# Shaping a helical minibinder against MazF

A tyrosine on a surface strand of MazF, the toxin of a bacterial toxin-antitoxin pair, marked the site considered here. Beside it ran a loop carrying an arginine and exposed backbone groups, with a glutamate on a nearby helix. A minibinder of 71 residues laid its first two helices across this surface.

Target sequence: MERFVKGDVVVVPFPFSDLSTVKRRPALVVAAPGGDDIILCQITSQQIRDRYAVGITEADFTEGTLRKSSNVRPNRLFSASTNLILYRAGHLNDPAVTSVIDRIIEILQAE

Starting binder: NNLSPEEERALIRRVRRFMRFAEKPLKEEKDPALRARLKALYREEVIGFFKEAGASDELMQKYLAEFDKIN

Predicted starting complex, target first:
């Protein structure tokens, strides 16, 4: 039924971060609640210094990989239609996914 | 080629891992048009591995030829 599951690393067209250009960027599937929509978390290869970023390396993948070490950004959470996904590039191991989800929960519960 | 031998080996390992990963989705996509589209997207990703690493075009073309044989 659903093509993508929590932990999948997918590539999407992603214009929202700076609105200046449309780029293809990786994202982590953090929830697939059913229907046509999934909940995604932005991934970037840029170094970032915010306290929520979760570093991922090739070792964190059970399948596939990215071009280089990257950061998942739990503060950059968004919904998208599965029709926007260009392709799956890999899958993260359970500890890495859990770390990201815990950070998202922390952000959502913060005062 | 601007890579140290160690950098080149790491790049090749990642590229081969990605190419191995891509085999199953390509094999499972039964619609020829959708499979061709997916293959083109994965091919762009393979190019990206080499371009971001600063590898020679010669090295890249070797692995693109191998990738192109996946059906």
């Amino acid at each position: 039924m659903e093509r993508f599951v929590k932990g999948d690393v997918v590539v999407v067209p992603f214009p929202f971060s700076d609105l200046s250009t449309v780029k293809r960027r990786p994202a982590l599937v953090v929830a697939a609640p059913g229907g046509d929509d999934i909940i995604l978390c932005q991934i970037t290869s840029q170094q970032i210094r915010d306290r929520y970023a979760v570093g991922i390396t090739e070792a964190d993948f059970t399948e596939g990989t990215l071009r280089k070490s990257s950061n998942v950004r739990p503060n950059r959470l968004f919904s998208a239609s599965t029709n926007l996904i260009l392709y799956r590039a890999g899958h993260l191991n359970d500890p890495a996914v859990t770390s990201v989800i815990d950070r998202i929960i922390e952000i959502l519960q913060a005062e | 080629n601007n890579l140290s031998p160690e950098e080149e080996r790491a790049l090749i390992r990642r590229v081969r891992r990605f190419m191995r990963f891509a085999e199953k989705p390509l094999k499972e996509e039964k619609d020829p048009a959708l499979r061709a589209r997916l293959k083109a997207l994965y091919r762009e990703e393979v190019i990206g591995f080499f371009k971001e690493a600063g590898a020679s075009d010669e090295l890249m073309q070797k692995y693109l030829a191998e990738f192109d044989k996946i059906n």

Every structure and outcome below was computed, and none was measured.

From helix 1, the binder's Arg13 and Arg17 paired with target Glu58, while its Phe18 and Phe21 rested near target Ala89. Helix 2 covered the target's Tyr87 and offered glutamates to its Arg24 and Arg67. Each design was made from the running best, initially the starting binder, and compared with it.

## The two helices across the site

The first design combined Arg17→Asn, Phe21→Trp and Tyr42→Phe. Besides its salt bridge, binder Arg17 had hydrogen-bonded to the target backbone at Phe61 and Gly64. Binder Phe21 had lain against target Glu63, Gly64 and Arg88 through Gly90, and binder Tyr42 had touched target Tyr87 and bonded to the Arg88 backbone. The result was a large predicted loss. No reliable binding arrangement emerged. Lost hydrogen bonds or the bulkier ring might have been responsible, but the effects could not be separated.

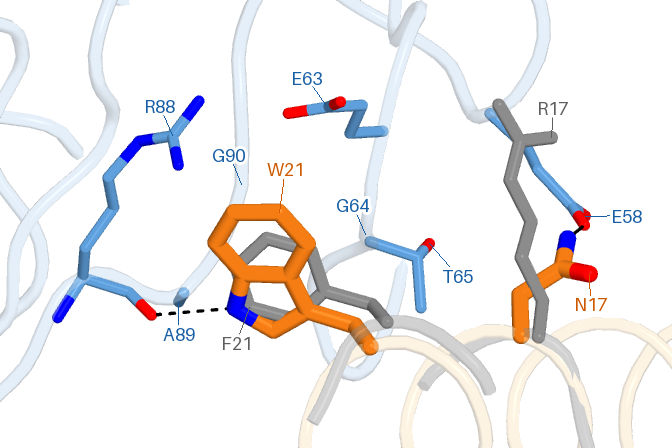
Phe21→Trp and Arg17→Asn near target Glu58, Gly64 and Arg88, with old side chains gray, new ones orange and target residues blue. Throughout, dashed lines are the polar contacts of just the one model drawn; the text counts only contacts that most of the models share.

Next came Phe18→Tyr, Arg37→Trp and Gly48→Ser. The phenylalanine had rested on target Ala89, while the arginine and glycine had grazed target Leu86 and Arg67, respectively. Predicted binding was much weaker. The binder's placement became uncertain, leaving no contacts to explain the loss.

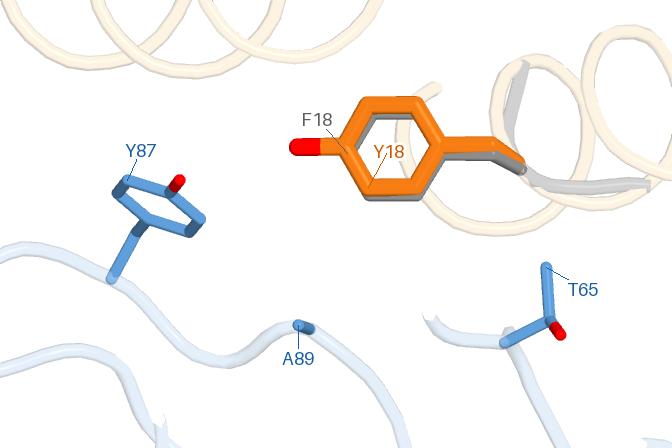
Phe18→Tyr, overlaid on the earlier pose, near target Thr65, Tyr87 and Ala89.

Phe21→Arg, Glu44→Tyr and Phe49→Met altered the ring between the target's loop and strand, the salt bridge to target Arg24, and the ring covering target Thr65 through Arg67. Together they were predicted to destabilize the complex greatly. No dependable pose was found, perhaps because so much packing and charge pairing changed at once.

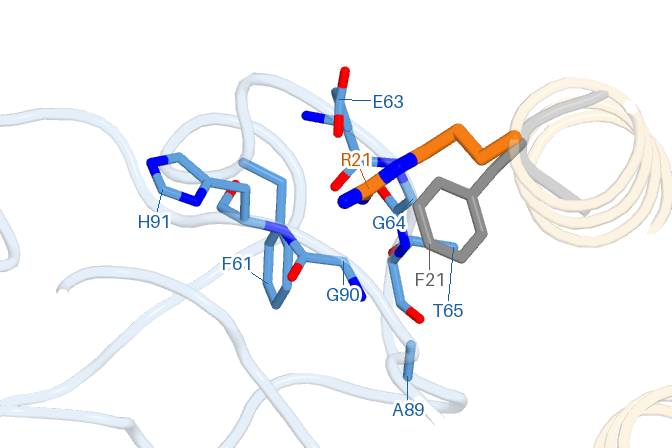
Phe21→Arg, overlaid on the earlier pose, near target Glu63, Gly64 and Ala89.

Arg17→Tyr, made alone, replaced the side chain that linked target Glu58 to the neighboring loop backbone. A large predicted loss followed. The binder could not be placed with confidence, probably because tyrosine supplied neither arginine's positive charge nor its several hydrogen-bond donors.

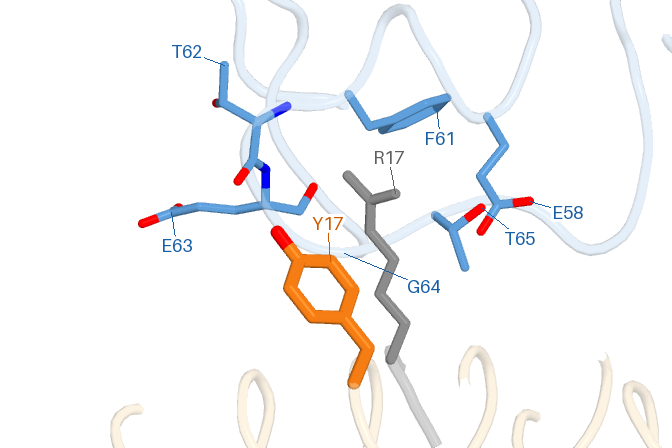
Arg17→Tyr beside target Glu58, Phe61 and Gly64.

Phe21→Asn was paired with Asp57→Glu. The ring had lain between target Gly64 and Ala89, whereas the aspartate, on helix 3, had no lasting target contact. Predicted binding was stronger, and this design became the running best. Binder Asn21 still touched target Gly64, and now hydrogen-bonded to the target's Arg88 side chain and the backbone of Arg88 and Ala89. The binder's Phe18 and Leu38 gained packing against target Tyr87, as did its Arg14 against target Thr65. An amide satisfying exposed strand backbone was the likeliest explanation, although neither replacement was tested alone.

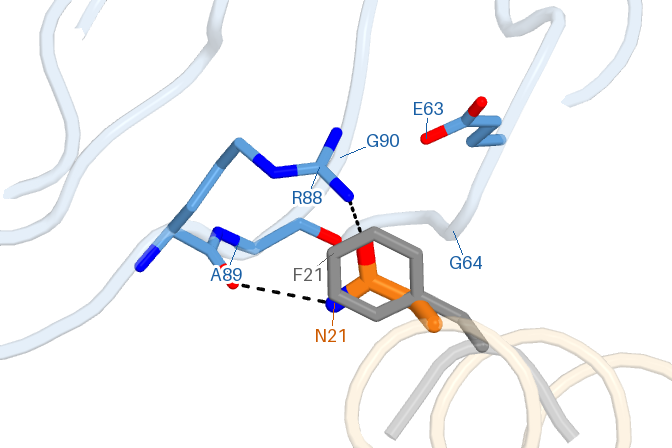
Phe21→Asn among target Gly64, Arg88 and Ala89.

## Helix 2 beside target Leu86, Tyr87 and Arg67

Phe18→Ile, Leu41→Trp and Gly48→Asp were then combined. The phenylalanine had contacted target Tyr87 and Ala89, the leucine had covered target Leu86 and Tyr87, and the glycine had just reached target Arg67. This design was predicted to bind far more weakly. It had no trustworthy pose, so disturbed packing around target Tyr87 remained only a guess.

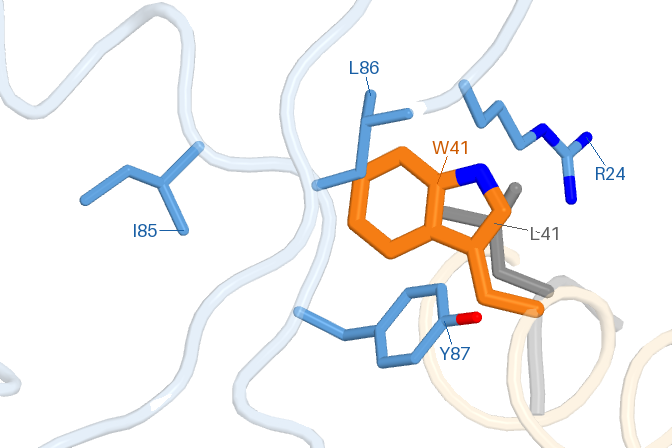
Leu41→Trp, overlaid on the earlier pose, near target Arg24, Leu86 and Tyr87.

Leu41→Gly removed the side chain lying over target Leu86 and Tyr87. The predicted loss was large. No clear placement survived, plausibly because the replacement left a hydrophobic gap that no neighbor in this design could fill.

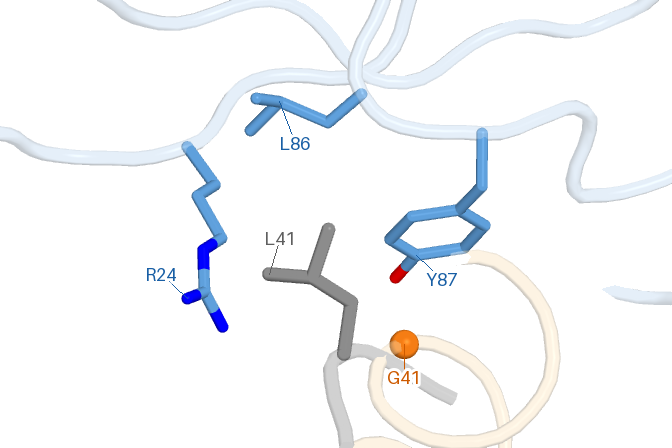
Leu41→Gly facing target Arg24, Leu86 and Tyr87.

About a helical turn away, Leu38→Tyr changed another leucine that touched target Tyr87. It was predicted to destabilize the complex severely. The new ring only brushed target Leu86, and packing was lost between binder Arg14 and target Thr65 and between binder Glu52 and target Arg67. The tyrosine apparently fitted poorly among its existing neighbors.

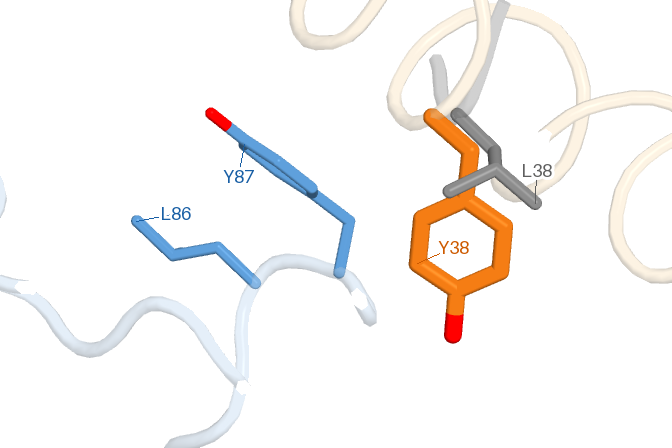
Leu38→Tyr near target Leu86 and Tyr87.

Arg37→Lys exchanged a residue that had no persistent target contact in the running best. Predicted binding was essentially unchanged, and arginine was retained. Lysine found no steady partner either, as seemed reasonable for a swap that preserved charge at an unengaged position.

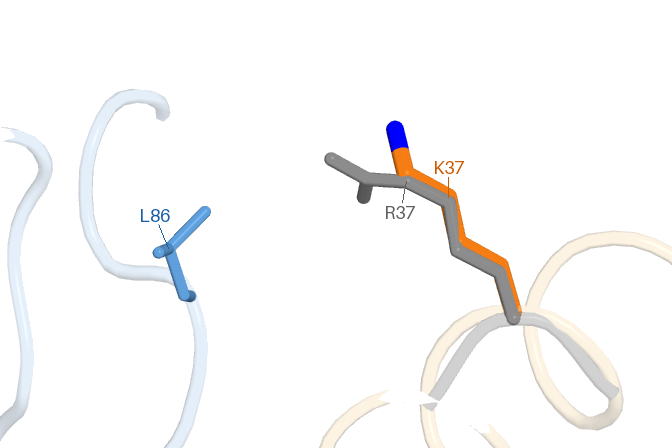
Arg37→Lys near target Leu86.

Gly48→Leu added a side chain where the binder had scarcely reached target Arg67. It brought a predicted gain and was carried into the running best. Both Leu48 and Glu45 of the binder now packed against that arginine, although binder Arg14 lost its packing with target Thr65. Leucine probably helped by covering the arginine's hydrocarbon stem, and it also suits a helix better than glycine does.

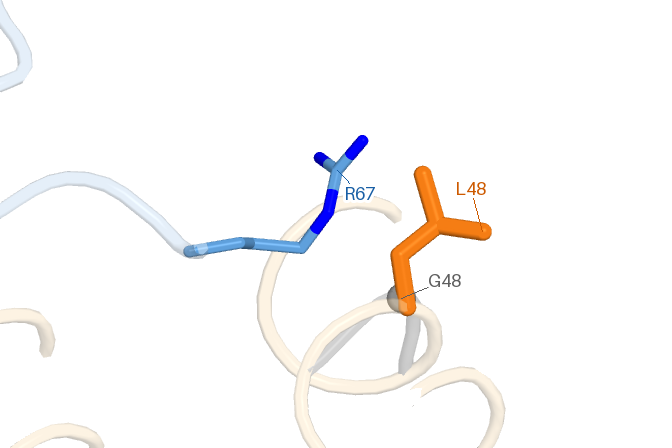
Gly48→Leu beside target Arg67.

With binder Leu48 in place, Leu38→Tyr was tried again, replacing the same contact with target Tyr87. Predicted binding was far weaker. The tyrosine once more made only glancing contact with target Leu86, suggesting that the change farther along the helix had done little for its fit.

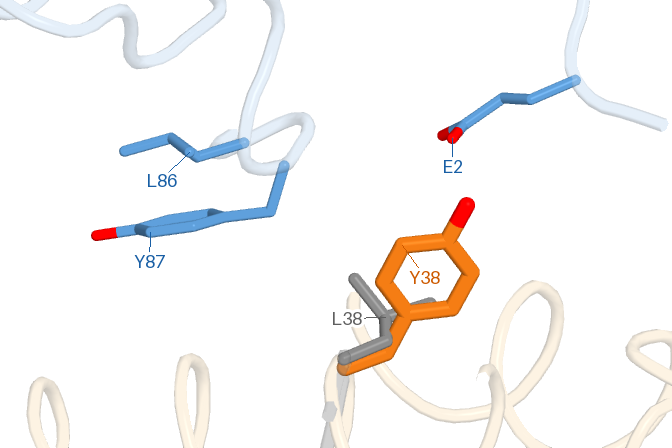
Leu38→Tyr near target Glu2, Leu86 and Tyr87.

Leu41→Gly was also repeated on this running best, where the leucine still covered target Leu86 and Tyr87. The outcome was a large predicted loss. The pose was again unresolved, consistent with an unfilled gap.

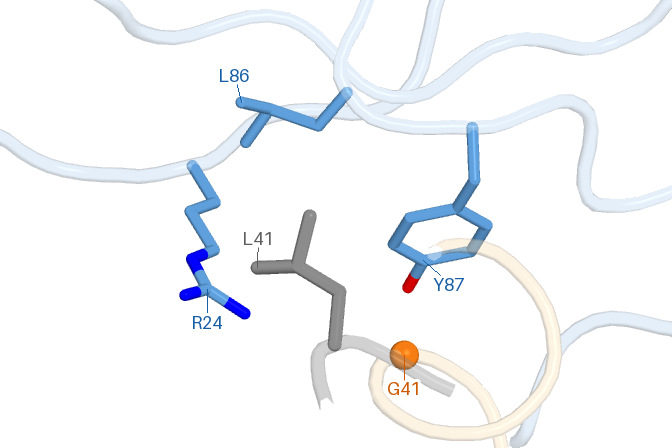
Leu41→Gly with target Arg24, Leu86 and Tyr87.

Another design joined Leu38→Tyr, Leu41→Gly and Phe67→Leu. Both leucines had touched target Tyr87, the second also reaching Leu86, while the phenylalanine on helix 3 had no steady target partner. The combination was predicted to stabilize the complex and became the running best. Binder Tyr38 now sat against target Leu86, and binder Gly41 lightly touched target Arg24 and Tyr87. Binder Arg37 bonded to the target backbone at Asn83 and Ile85, and binder Glu29 formed a salt bridge with target Arg3. Packing of binder Arg14 on target Glu58 and of binder Phe49 on target Leu66 was lost.

Two replacements that were each unfavorable alone thus appeared together in a predicted gain. Glycine may have made room for the tyrosine and let the helix settle differently, with the ring making up for lost bulk. A contribution from Phe67→Leu could not be excluded.

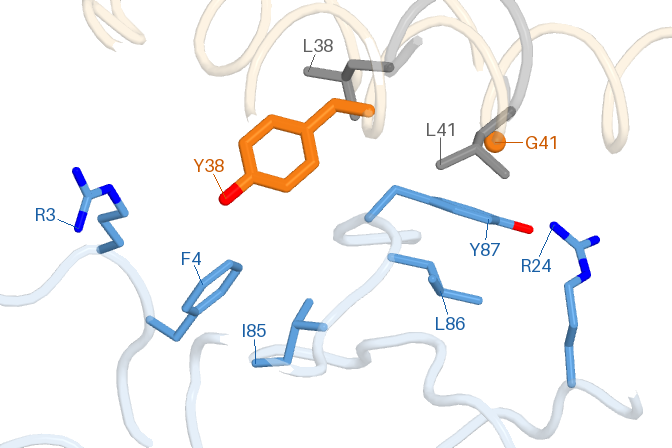
Leu38→Tyr and Leu41→Gly near target Arg3, Arg24, Leu86 and Tyr87.

## The polar network along the target's loop

Arg14→Lys, Asn21→Gln and Glu45→Asp each kept the chemical class of the residue. The arginine had paired with target Glu58 and bonded to the backbone of Leu66 and Arg67. The asparagine had bonded to target Arg88 and Ala89, and the glutamate to target Arg67 and Tyr87. Predicted binding fell sharply. Binder Lys14 kept only the bond to the target's Arg67 backbone, and binder Gln21 lost the bond to the target's Arg88 side chain. Binder Asp45 kept its partners and added target Arg24, but binder Arg13 and Phe18 lost their hold on target Glu58 and Tyr87, respectively. Exact reach and geometry seemed to matter, though no single replacement could be blamed.

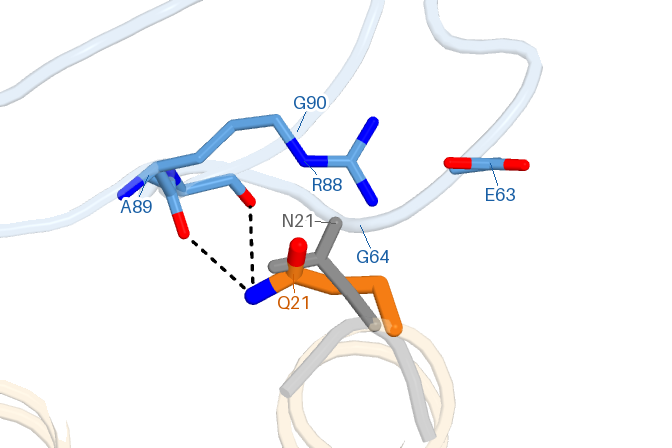
Asn21→Gln among target Glu63, Gly64, Arg88 and Ala89.

Arg17→Asn, now on its own, replaced the binder's link to target Glu58, Phe61 and Gly64. Predicted binding was weaker. Asparagine retained packing and a backbone bond only at target Gly64. It presumably lacked the length and charge to serve the other partners.

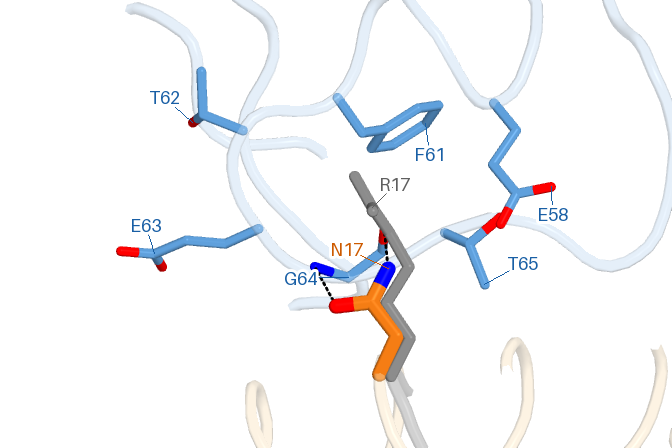
Arg17→Asn near target Glu58, Phe61 and Gly64.

Phe18→Tyr and Leu34→Ala changed a ring resting on target Tyr87 and Ala89 and a leucine that skimmed target Arg3. The pair produced a large predicted loss. The new ring lay against target Thr65 and Arg67 instead, and the alanine had no lasting contact. Binder Arg37 lost its bonds to the target backbone, and binder Arg17 its packing with target Gly64. The added hydroxyl may have shifted the binder, although its effect was not isolated.

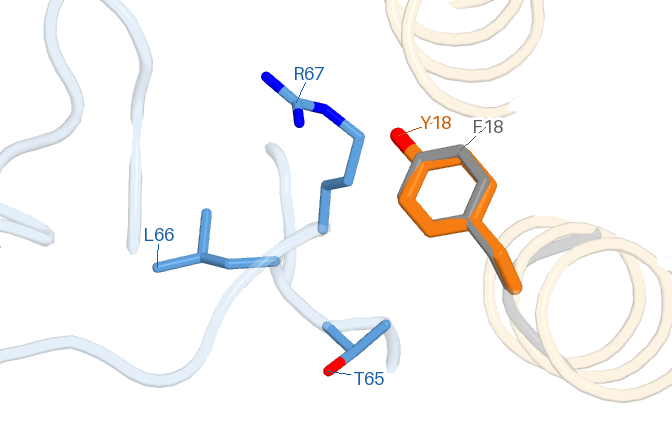
Phe18→Tyr, with the old binder overlaid on the new pose, near target Thr65, Leu66 and Arg67.

Arg17→Leu, Tyr38→Phe and Leu48→Tyr altered contacts with target Glu58 and the adjoining loop, Leu86, and Arg67, respectively. The complex was predicted to be much less stable. Both new rings kept the old partners, and binder Phe38 added target Phe4, but binder Leu17 merely grazed target Gly64. The binder's Phe49 and Glu52 also stopped packing against target Arg67. Removal of the arginine was a likely contributor, given the single replacements at that position.

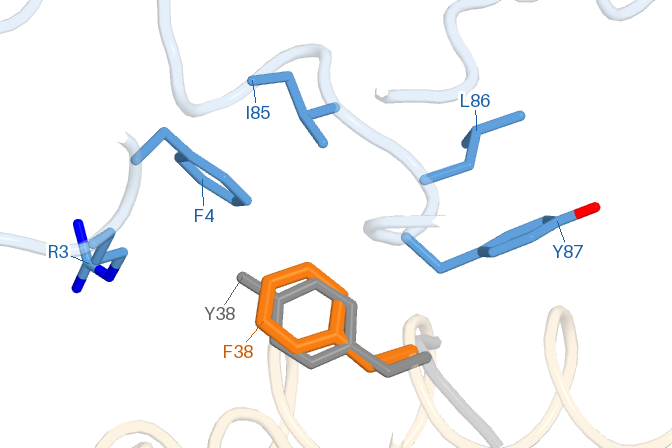
Tyr38→Phe near target Phe4, Leu86 and Tyr87.

Glu45→Gln neutralized a residue that had formed a salt bridge with target Arg67 and a hydrogen bond with target Tyr87. The predicted loss was large. Glutamine hydrogen-bonded to both partners, but the salt bridge was gone, as was packing of binder Arg37 on target Leu86 and binder Phe49 on target Thr65. Because the side chain hardly changed in size, the missing charge was the probable cause.

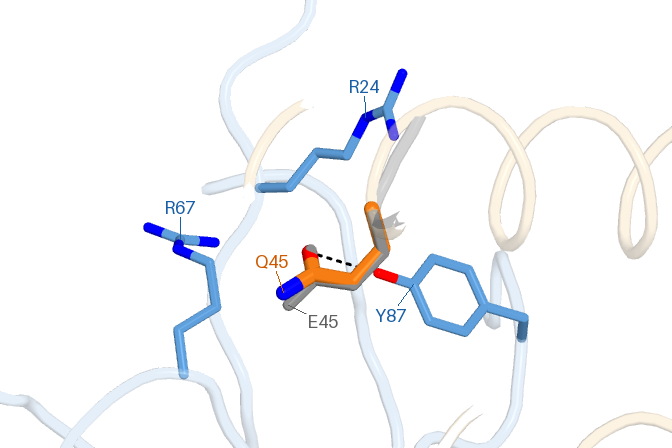
Glu45→Gln beside target Arg24, Arg67 and Tyr87.

## The interface as a whole

The best design overall carried Phe21→Asn, Leu38→Tyr, Leu41→Gly, Gly48→Leu, Asp57→Glu and Phe67→Leu. Its predicted binding was far stronger than that of the starting binder, and its interface was modelled with confidence.

Final binder: NNLSPEEERALIRRVRRFMRNAEKPLKEEKDPALRARYKAGYREEVILFFKEAGASEELMQKYLAELDKIN

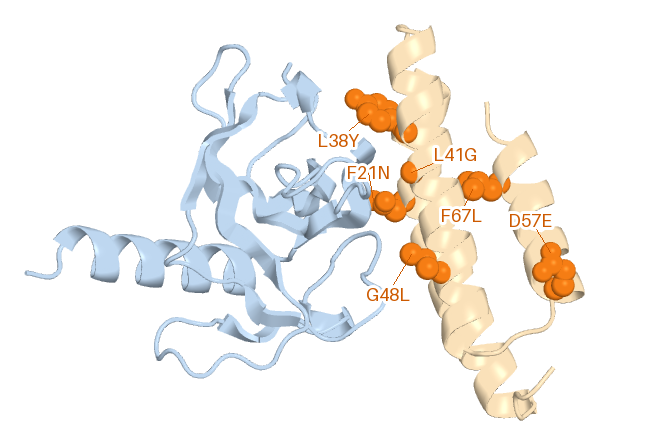
The final complex, with the target pale blue, the binder pale orange and side chains that differ from the start shown as orange spheres.

On binder helix 1, the predictions favored arginine at 17 to span target Glu58 and the loop backbone, with arginines at 13 and 14 also pairing with that glutamate. On the less direct evidence of combined replacements, they favored phenylalanine at 18 against target Tyr87 and Ala89, and the short amide of asparagine at 21 against the strand backbone.

On binder helix 2, they favored surrounding target Arg67 with both charge and hydrophobic packing: glutamate at 45 and leucine at 48, alongside the binder's Phe49 and Glu52. Binder Tyr42 held the target's strand, and binder Glu44 paired with target Arg24. Near target Leu86, tyrosine at 38 and glycine at 41 were favored only together, in a design that also had leucine at 67. The predictions argued against making either of those two replacements alone, neutralizing binder Glu45, or giving up binder Arg17.